The target is the sensor of an ECF-type sigma factor, or possibly one domain of it.

Target sequence: MNNFVKYIILTLLIVAGAKAYSQPPASFRNSKGNFSPYKKIETARENYIDRQLDLSDDESAKFWPLYRQYSQEINSVRKLKRQNMLNNRSKDQIDKDLLYDQQLVDIKRKYTQEFSKILPQAKVNLVFRSESEFRDELIKIYRERGTPD

Starting minibinder: DDSEEDEEELIESLTLSALKRAKKEGNPEGIALAKKALREFRKDPRENARELKQLYSIEEIIAMLEELRAAAQ

Predicted structure:
């Protein structure tokens, strides 16, 4: 783990509170009882994918539960990977990090296969392309340095 | 590659927003850590952005940035 990552994570824990960044993203709620910024972004991603895929009613009913399972499994492994990084006294930290990286690949492979059972290949390709397009657009919106206004 | 540059700018913005938030809260430990983070990030933005992305998705990074910006206002 490099020094930047160590310092930024520690900073985020101090200024935003440990619970905000150690919890699974899908369980976030802000102090006003509304969904967290992550939940809003997650909803926007799903809406974008839905518009791109133009799913039939049958496809939609089968796809969305699988997609949400996929997202949950990815997020759970990312959380474990983050927690392992913060355990800087563990002698098996590197082996665990490699294990989690392999699990992320395995999850993507598993769900790509599951999506292929219910969608045409062109729509399976669109799922991942649409995710990338959505992320690229978000980065363009939010990449500005500081908050002048 | 344009997307790597955009990601570097995003993560620098996260780091700057964390510093701004720590200053607004008067948190000397947070200020010191955020300054160290910014200094280290700038030594190799491409590699540091790549390393952070191993741990957080872009959407998680943007959510954290949005939360920090809202609280700093």
């Amino acid at each position: 783990m490099n020094n930047f990552v160590k310092y930024i994570i520690l900073t985020l824990l101090i200024v935003a509170g440990a619970k905000a960044y150690s919890q699974p993203p899908a369980s976030f709620r802000n102090s006003k009882g509304n969904f967290s910024p992550y939940k809003k972004i997650e909803t926007a991603r799903e809406n974008y994918i839905d518009r791109q895929l133009d799913l039939s009613d049958d496809e939609s009913a089968k796809f969305w539960p699988l997609y949400r399972q996929y997202s949950q499994e990815i997020n759970s492994v990312r959380k474990l990977k983050r927690q392992n990084m913060l355990n800087n006294r563990s002698k098996d930290q590197i082996d665990k990090d490699l294990l989690y990286d392999q699990q992320l690949v395995d999850i993507k492979r598993k769900y790509t296969q599951e999506f292929s059972k219910i969608l045409p290949q062109a729509k399976v390709n669109l799922v991942f392309r649409s995710e990338s397009e959505f992320r690229d657009e978000l980065i363009k919106i939010y990449r500005e340095r500081g908050t002048p206004d | 590659d344009d997307s790597e540059e955009d990601e570097e700018e995003l993560i620098e913005s996260l780091t700057l927003s964390a510093l701004k938030r720590a200053k607004k809260e008067g948190n000397p430990e947070g200020i010191a850590l955020a300054k160290k983070a910014l200094r280290e990030f700038r030594k190799d933005p491409r590699e540091n952005a790549r390393e952070l992305k191993q741990l957080y998705s872009i959407e998680e990074i943007i959510a954290m940035l949005e939360e920090l910006r809202a609280a700093a206002q």

The structures and binding changes here are not measured; they come from a computational model that judges predicted interfaces.

## Design 1: Y56W and E59Q

Problem: Binder loop residue Y56 rests against target I9 and R82. E59, in binder helix 4, touches target I41 and F134 and forms a salt bridge with R45. How do Y56W and E59Q compare with the start?

Solution: The design ranks worse, leaving the start as the current lead. W56 moves to target L12 and the Y21 backbone, while Q59 only hydrogen-bonds to R45. Either the added bulk or the lost charge could be responsible.

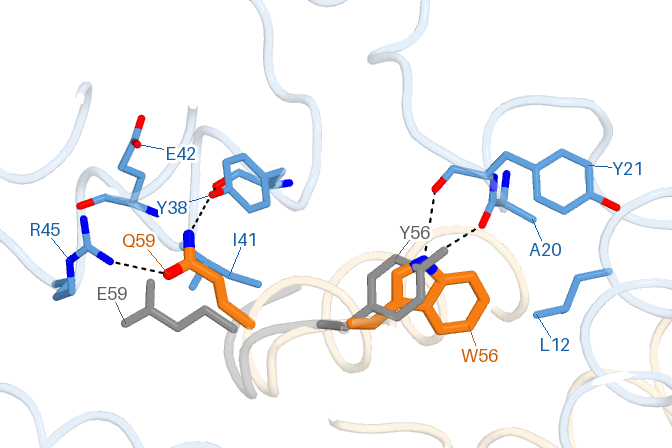
E59Q and Y56W near target L12, Y21 and R45, with old side chains gray, new ones orange and target residues blue. These views use one predicted model apiece and draw its polar contacts as dashes; the text follows the consensus of the predictions, so the two can differ.

## Design 2: K36F and L52R

Problem: Binder K36 (helix 2) lies against target Y7, and L52 (helix 3) against target F4. What follows from K36F and L52R?

Solution: This pair ranks far worse, and no reliable pose emerges. A charge in the hydrophobic patch around F4 is a plausible cause, though K36F may contribute.

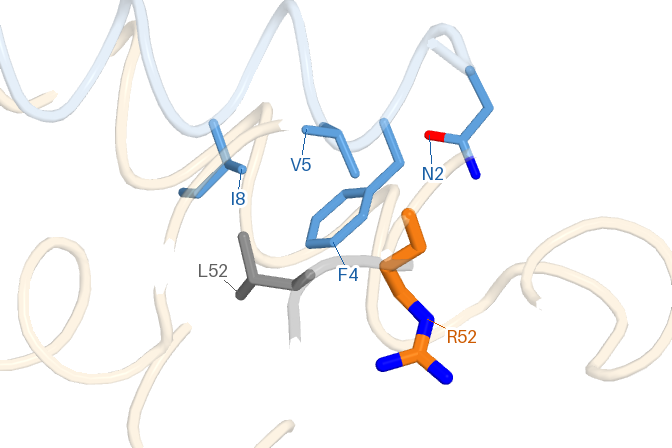
L52R overlaid on the earlier pose, near target F4, V5 and I8.

## Design 3: E40D and E66I

Problem: Binder E40 (helix 2) touches target N3, F4 and Y7. E66 (helix 4) meets target P37 and hydrogen-bonds to Y142. What do E40D and E66I do?

Solution: The result ranks better and becomes the current lead. D40 keeps F4 and Y7, and I66 keeps P37 and Y142 without the hydrogen bond. A nonpolar side chain may suit those two rings, but the edits share the credit.

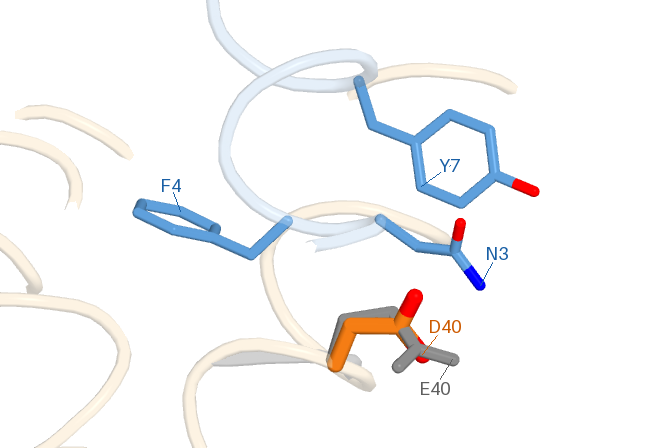
E40D beside target N3, F4 and Y7.

## Design 4: E29W and A63F

Problem: Binder E29 (helix 2) contacts target I14, and A63 (helix 4) sits against target P37 and Y38. How do E29W and A63F fare?

Solution: They rank worse than the current lead. W29 only grazes I14, F63 finds no new partners, and binder L55 loses target M85. The rings seem to add bulk without useful packing.

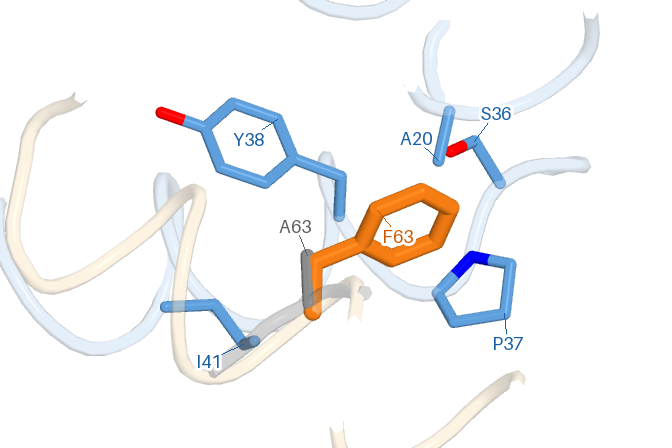
A63F beside target P37 and Y38.

## Design 5: N48R and E51D

Problem: In binder helix 3, N48 hydrogen-bonds to target N2 and touches F4, while E51 brushes target V5. Where do N48R and E51D rank?

Solution: They rank far worse. Both new residues make only faint contact, the N2 bond disappears, and binder I11 loses F4. The compact asparagine may fit this end of the target more closely.

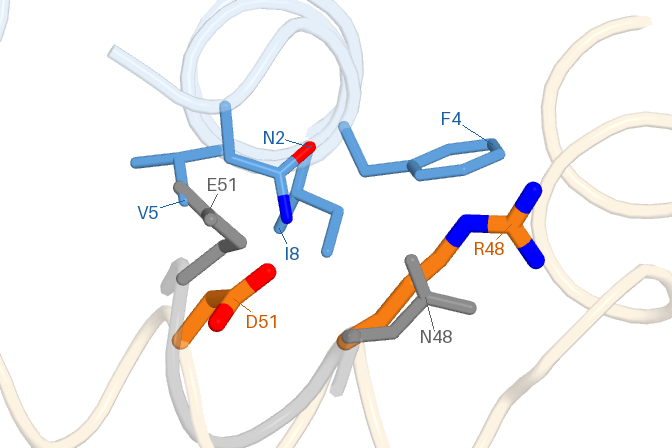
N48R and E51D near target N2, F4 and V5, with the old binder overlaid on the new pose.

## Design 6: N27D and Q54K

Problem: Binder loop residue N27 barely reaches target I14, and Q54 (helix 3) skims target R78 and K81. What is the effect of N27D and Q54K?

Solution: The ranking is about the same, so the current lead stays. D27 remains peripheral, and K54 gains a backbone hydrogen bond with K81. These edge positions appear tolerant.

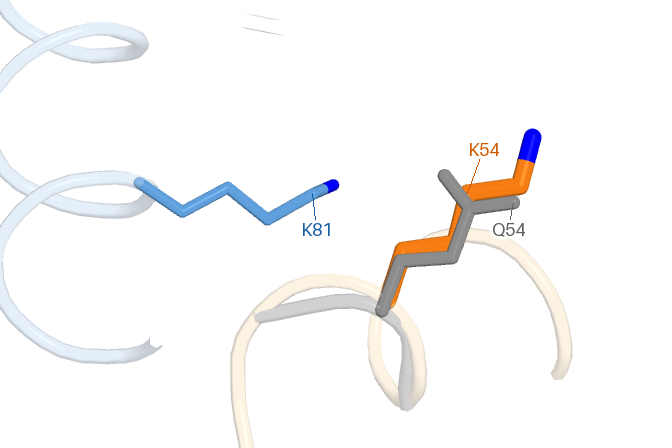
Q54K beside target K81.

## Design 7: E9S and A63Y

Problem: Binder E9 (helix 1) forms a salt bridge with target R143, and A63 faces target P37 and Y38. What happens with E9S and A63Y?

Solution: The design ranks far worse. S9 loses the bridge, and Y63, like F63, reaches nothing new. Lost charge pairing and crowding may both matter.

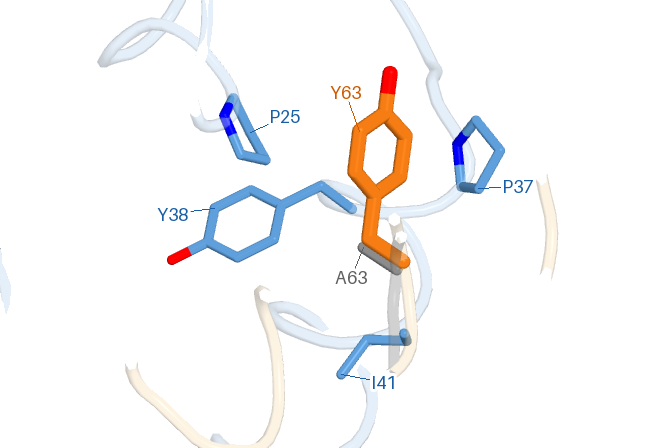
A63Y beside target P37 and Y38.

## Design 8: L33E and F41K

Problem: In binder helix 2, L33 covers target Y7 and L10, and F41 meets target F4. How does the interface respond to L33E and F41K?

Solution: It ranks far worse, with no dependable pose. Both edits put charge against a largely nonpolar target helix, where shedding water is probably too costly.

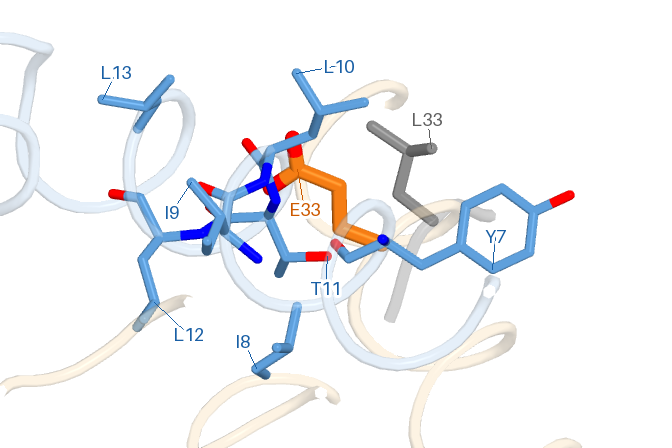
L33E overlaid on the earlier pose, near target Y7, L10 and T11.

## Design 9: A34P and D40S

Problem: Also in binder helix 2, A34 makes a backbone hydrogen bond with target T11, and D40 touches target F4 and Y7. What do A34P and D40S yield?

Solution: The variant ranks far worse. S40 adds a bond to the F4 backbone, but P34 loses its bond to T11, and the bridge from binder E9 to target R143 breaks. Proline lacks an amide hydrogen and may distort the helix.

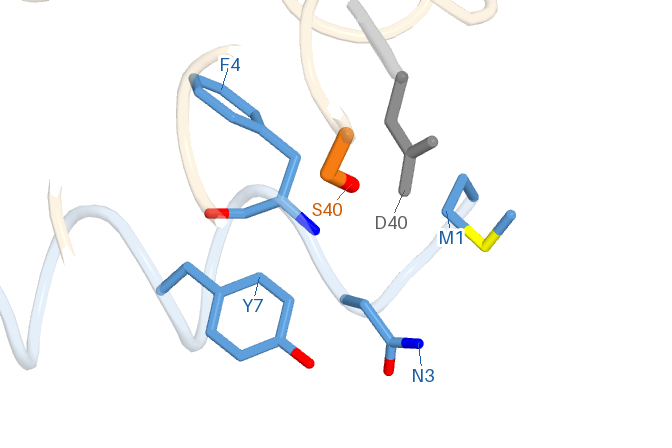
D40S near target F4 and Y7, with the old binder overlaid on the new pose.

## Design 10: D6A and Y56M

Problem: Binder D6 (helix 1) forms a salt bridge with target R143, and Y56 touches target I9 and R82. How do D6A and Y56M compare?

Solution: Together they rank better and become the current lead. A6 still touches R143, while M56 contacts target I9 and L12. Flexible methionine may fit these aliphatic residues better than a ring does, though neither edit is tested alone.

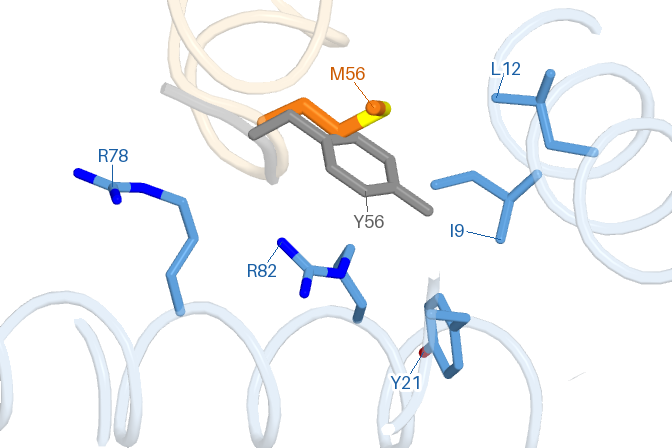
Y56M near target I9, L12 and R82.

## Design 11: F41Y and L52Y

Problem: Binder F41 and L52 both contact target F4, and L52 also meets V5. What comes of F41Y and L52Y?

Solution: The pair ranks worse. Both tyrosines keep the old contacts and Y52 adds target I8, but binder M56 loses target L12. Hydroxyl groups may be unwelcome in this hydrophobic cluster.

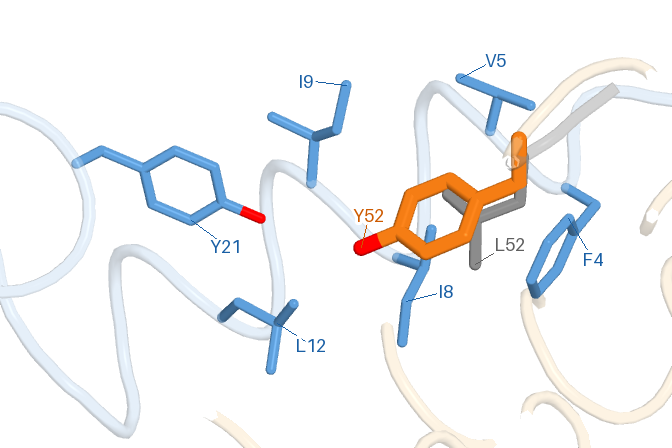
L52Y near target F4, V5 and I8.

## Design 12: R21V and A72L

Problem: Binder R21 (helix 1) touches target V15 and hydrogen-bonds to its backbone, while A72, in the binder's tail, has no lasting contact. Where do R21V and A72L land?

Solution: They rank about level with the current lead, which is kept. V21 still touches V15 and L72 stays free, suggesting that the hydrogen bond is dispensable.

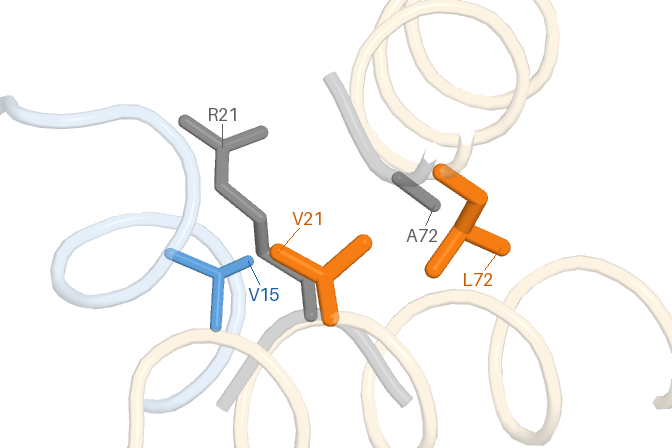
R21V and A72L, shown with target V15.

## Design 13: A22Y and F41T

Problem: Binder A22 (helix 1) grazes target V15, and F41 lies against target F4. What results from A22Y and F41T?

Solution: This design ranks far worse and has no convincing pose. Threonine may leave F4 poorly covered, in keeping with the other losses at position 41, but Y22 could also crowd the fold.

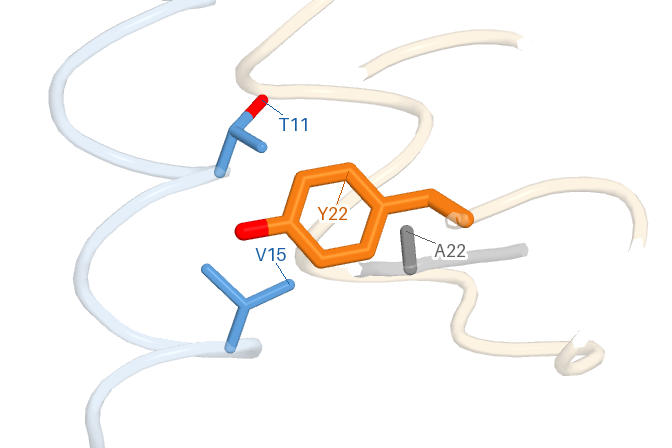
A22Y overlaid on the earlier pose, near target T11 and V15.

## Design 14: A6E and N48V

Problem: Binder A6 touches target R143, and N48 contacts target F4 and hydrogen-bonds to N2. How do A6E and N48V fare?

Solution: They rank far worse, although E6 forms a salt bridge with R143. V48 keeps F4 but loses the N2 bond. As with N48R, removing asparagine may be the cost.

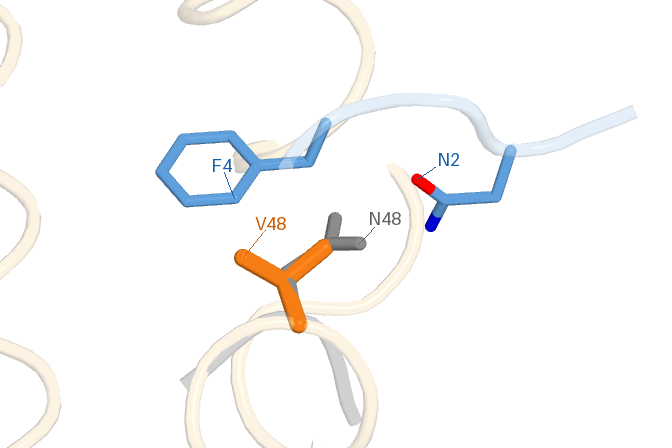
N48V beside target N2 and F4.

## Design 15: G30H and E59D

Problem: Binder G30 (helix 2) lightly touches target T11 and I14, and E59 pairs with target R45 beside I41 and F134. What do G30H and E59D change?

Solution: The ranking hardly moves, and the current lead stands. H30 contacts I14, while D59 trades F134 for target Y38 and keeps the salt bridge. Charge may matter more than length at position 59.

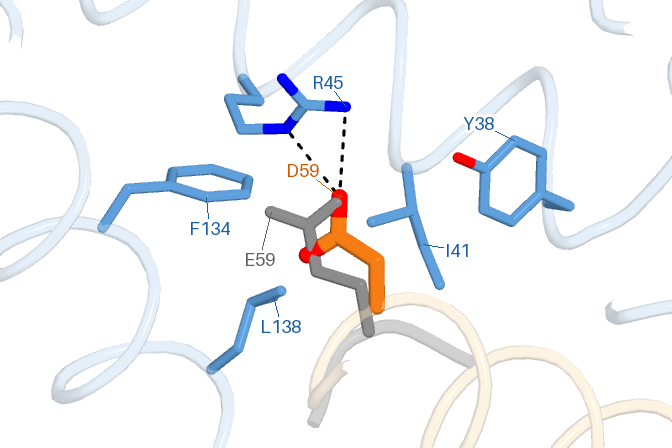
E59D near target Y38, I41, R45 and F134.

## Design 16: T15W and E51Y

Problem: Binder T15 (helix 1) sits against target I8, and E51 brushes target V5. What follows from T15W and E51Y?

Solution: The variant ranks far worse. The pose shifts, with W15 on target Y7 and T11 and Y51 on F4 and V5, while binder I11 and L14 lose target F4 and L12. Tryptophan may be too large for this spot.

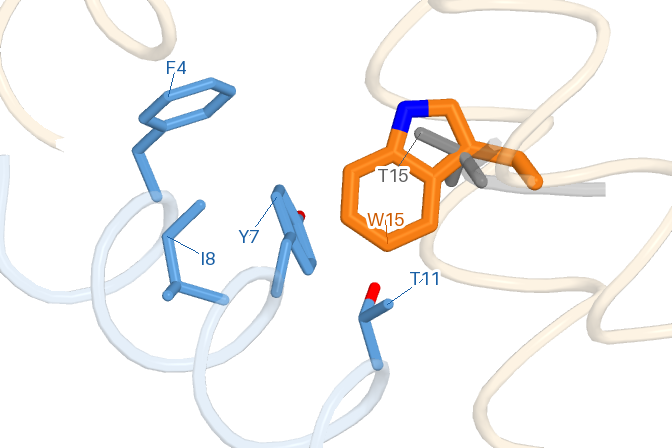
T15W near target Y7, I8 and T11.

## Design 17: T15W and E59Y

Problem: Binder T15 contacts target I8, and E59 forms its salt bridge with target R45. How does T15W do alongside E59Y?

Solution: This combination also ranks far worse. The pose shifts and W15 has no stable partner. Y59 spreads across target Y38, R135 and L138 but gives up the bridge. The shared T15W is suspect, though the lost charge may contribute.

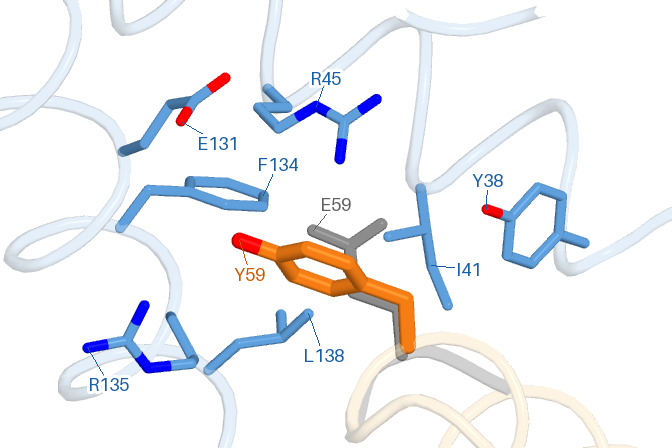
E59Y near target Y38, R45, F134 and L138.

## Design 18: L55Y and M64A

Problem: Binder L55 (helix 3) touches target V5, K81, R82 and M85, with a backbone hydrogen bond to R82. M64 (helix 4) meets target L12 and A16. Where do L55Y and M64A rank?

Solution: They rank better and give the new current lead. Y55 keeps the same partners, A64 retains only L12, and binder E51 settles against V5. Tyrosine may suit the long lysine and arginine side chains, but the contacts do not clearly explain the gain.

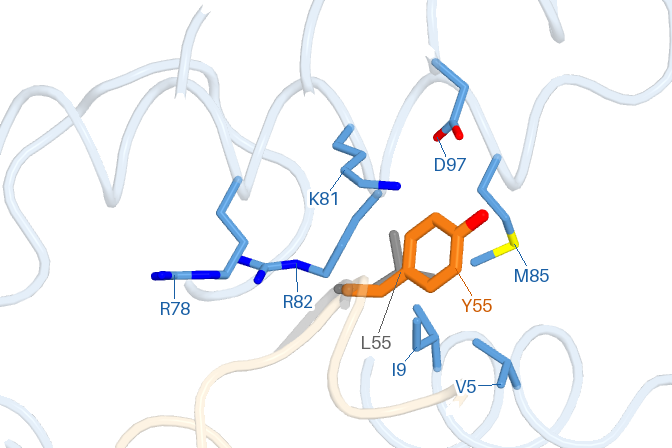
L55Y near target V5, K81, R82 and M85.

## What the predictions favor

The best design carries D6A, E40D, L55Y, Y56M, M64A and E66I. It ranks far better than the start, and its interface is predicted with confidence.

Final sequence: DDSEEAEEELIESLTLSALKRAKKEGNPEGIALAKKALRDFRKDPRENARELKQYMSIEEIIAALIELRAAAQ

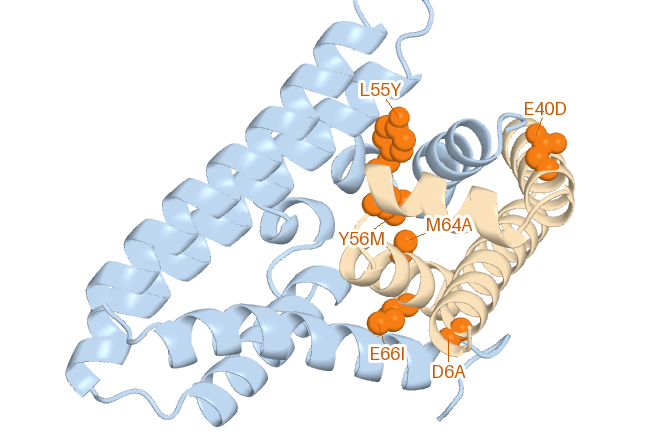
The final complex, with the target pale blue, the binder pale orange and changed side chains as orange spheres.

Because the edits come in pairs, each preference is an inference. Along the target's N-terminal helix, from F4 to L12, the predictions favor nonpolar binder residues: L33, F41, L52 and a flexible M56. They also favor modest side chains at binder positions 15 and 34, and asparagine at 48.

On the target's other surfaces, they favor an acid at binder position 59 for target R45, and keeping binder E9 opposite target R143, where position 6 needs no acid. Binder Y55 suits target K81, R82 and M85, while a small A63 and a nonpolar I66 suit target P37, Y38 and Y142.

The predictions disfavor charged or polar replacements in the hydrophobic patch around target F4, large rings at binder positions 15 and 63, and proline within binder helix 2.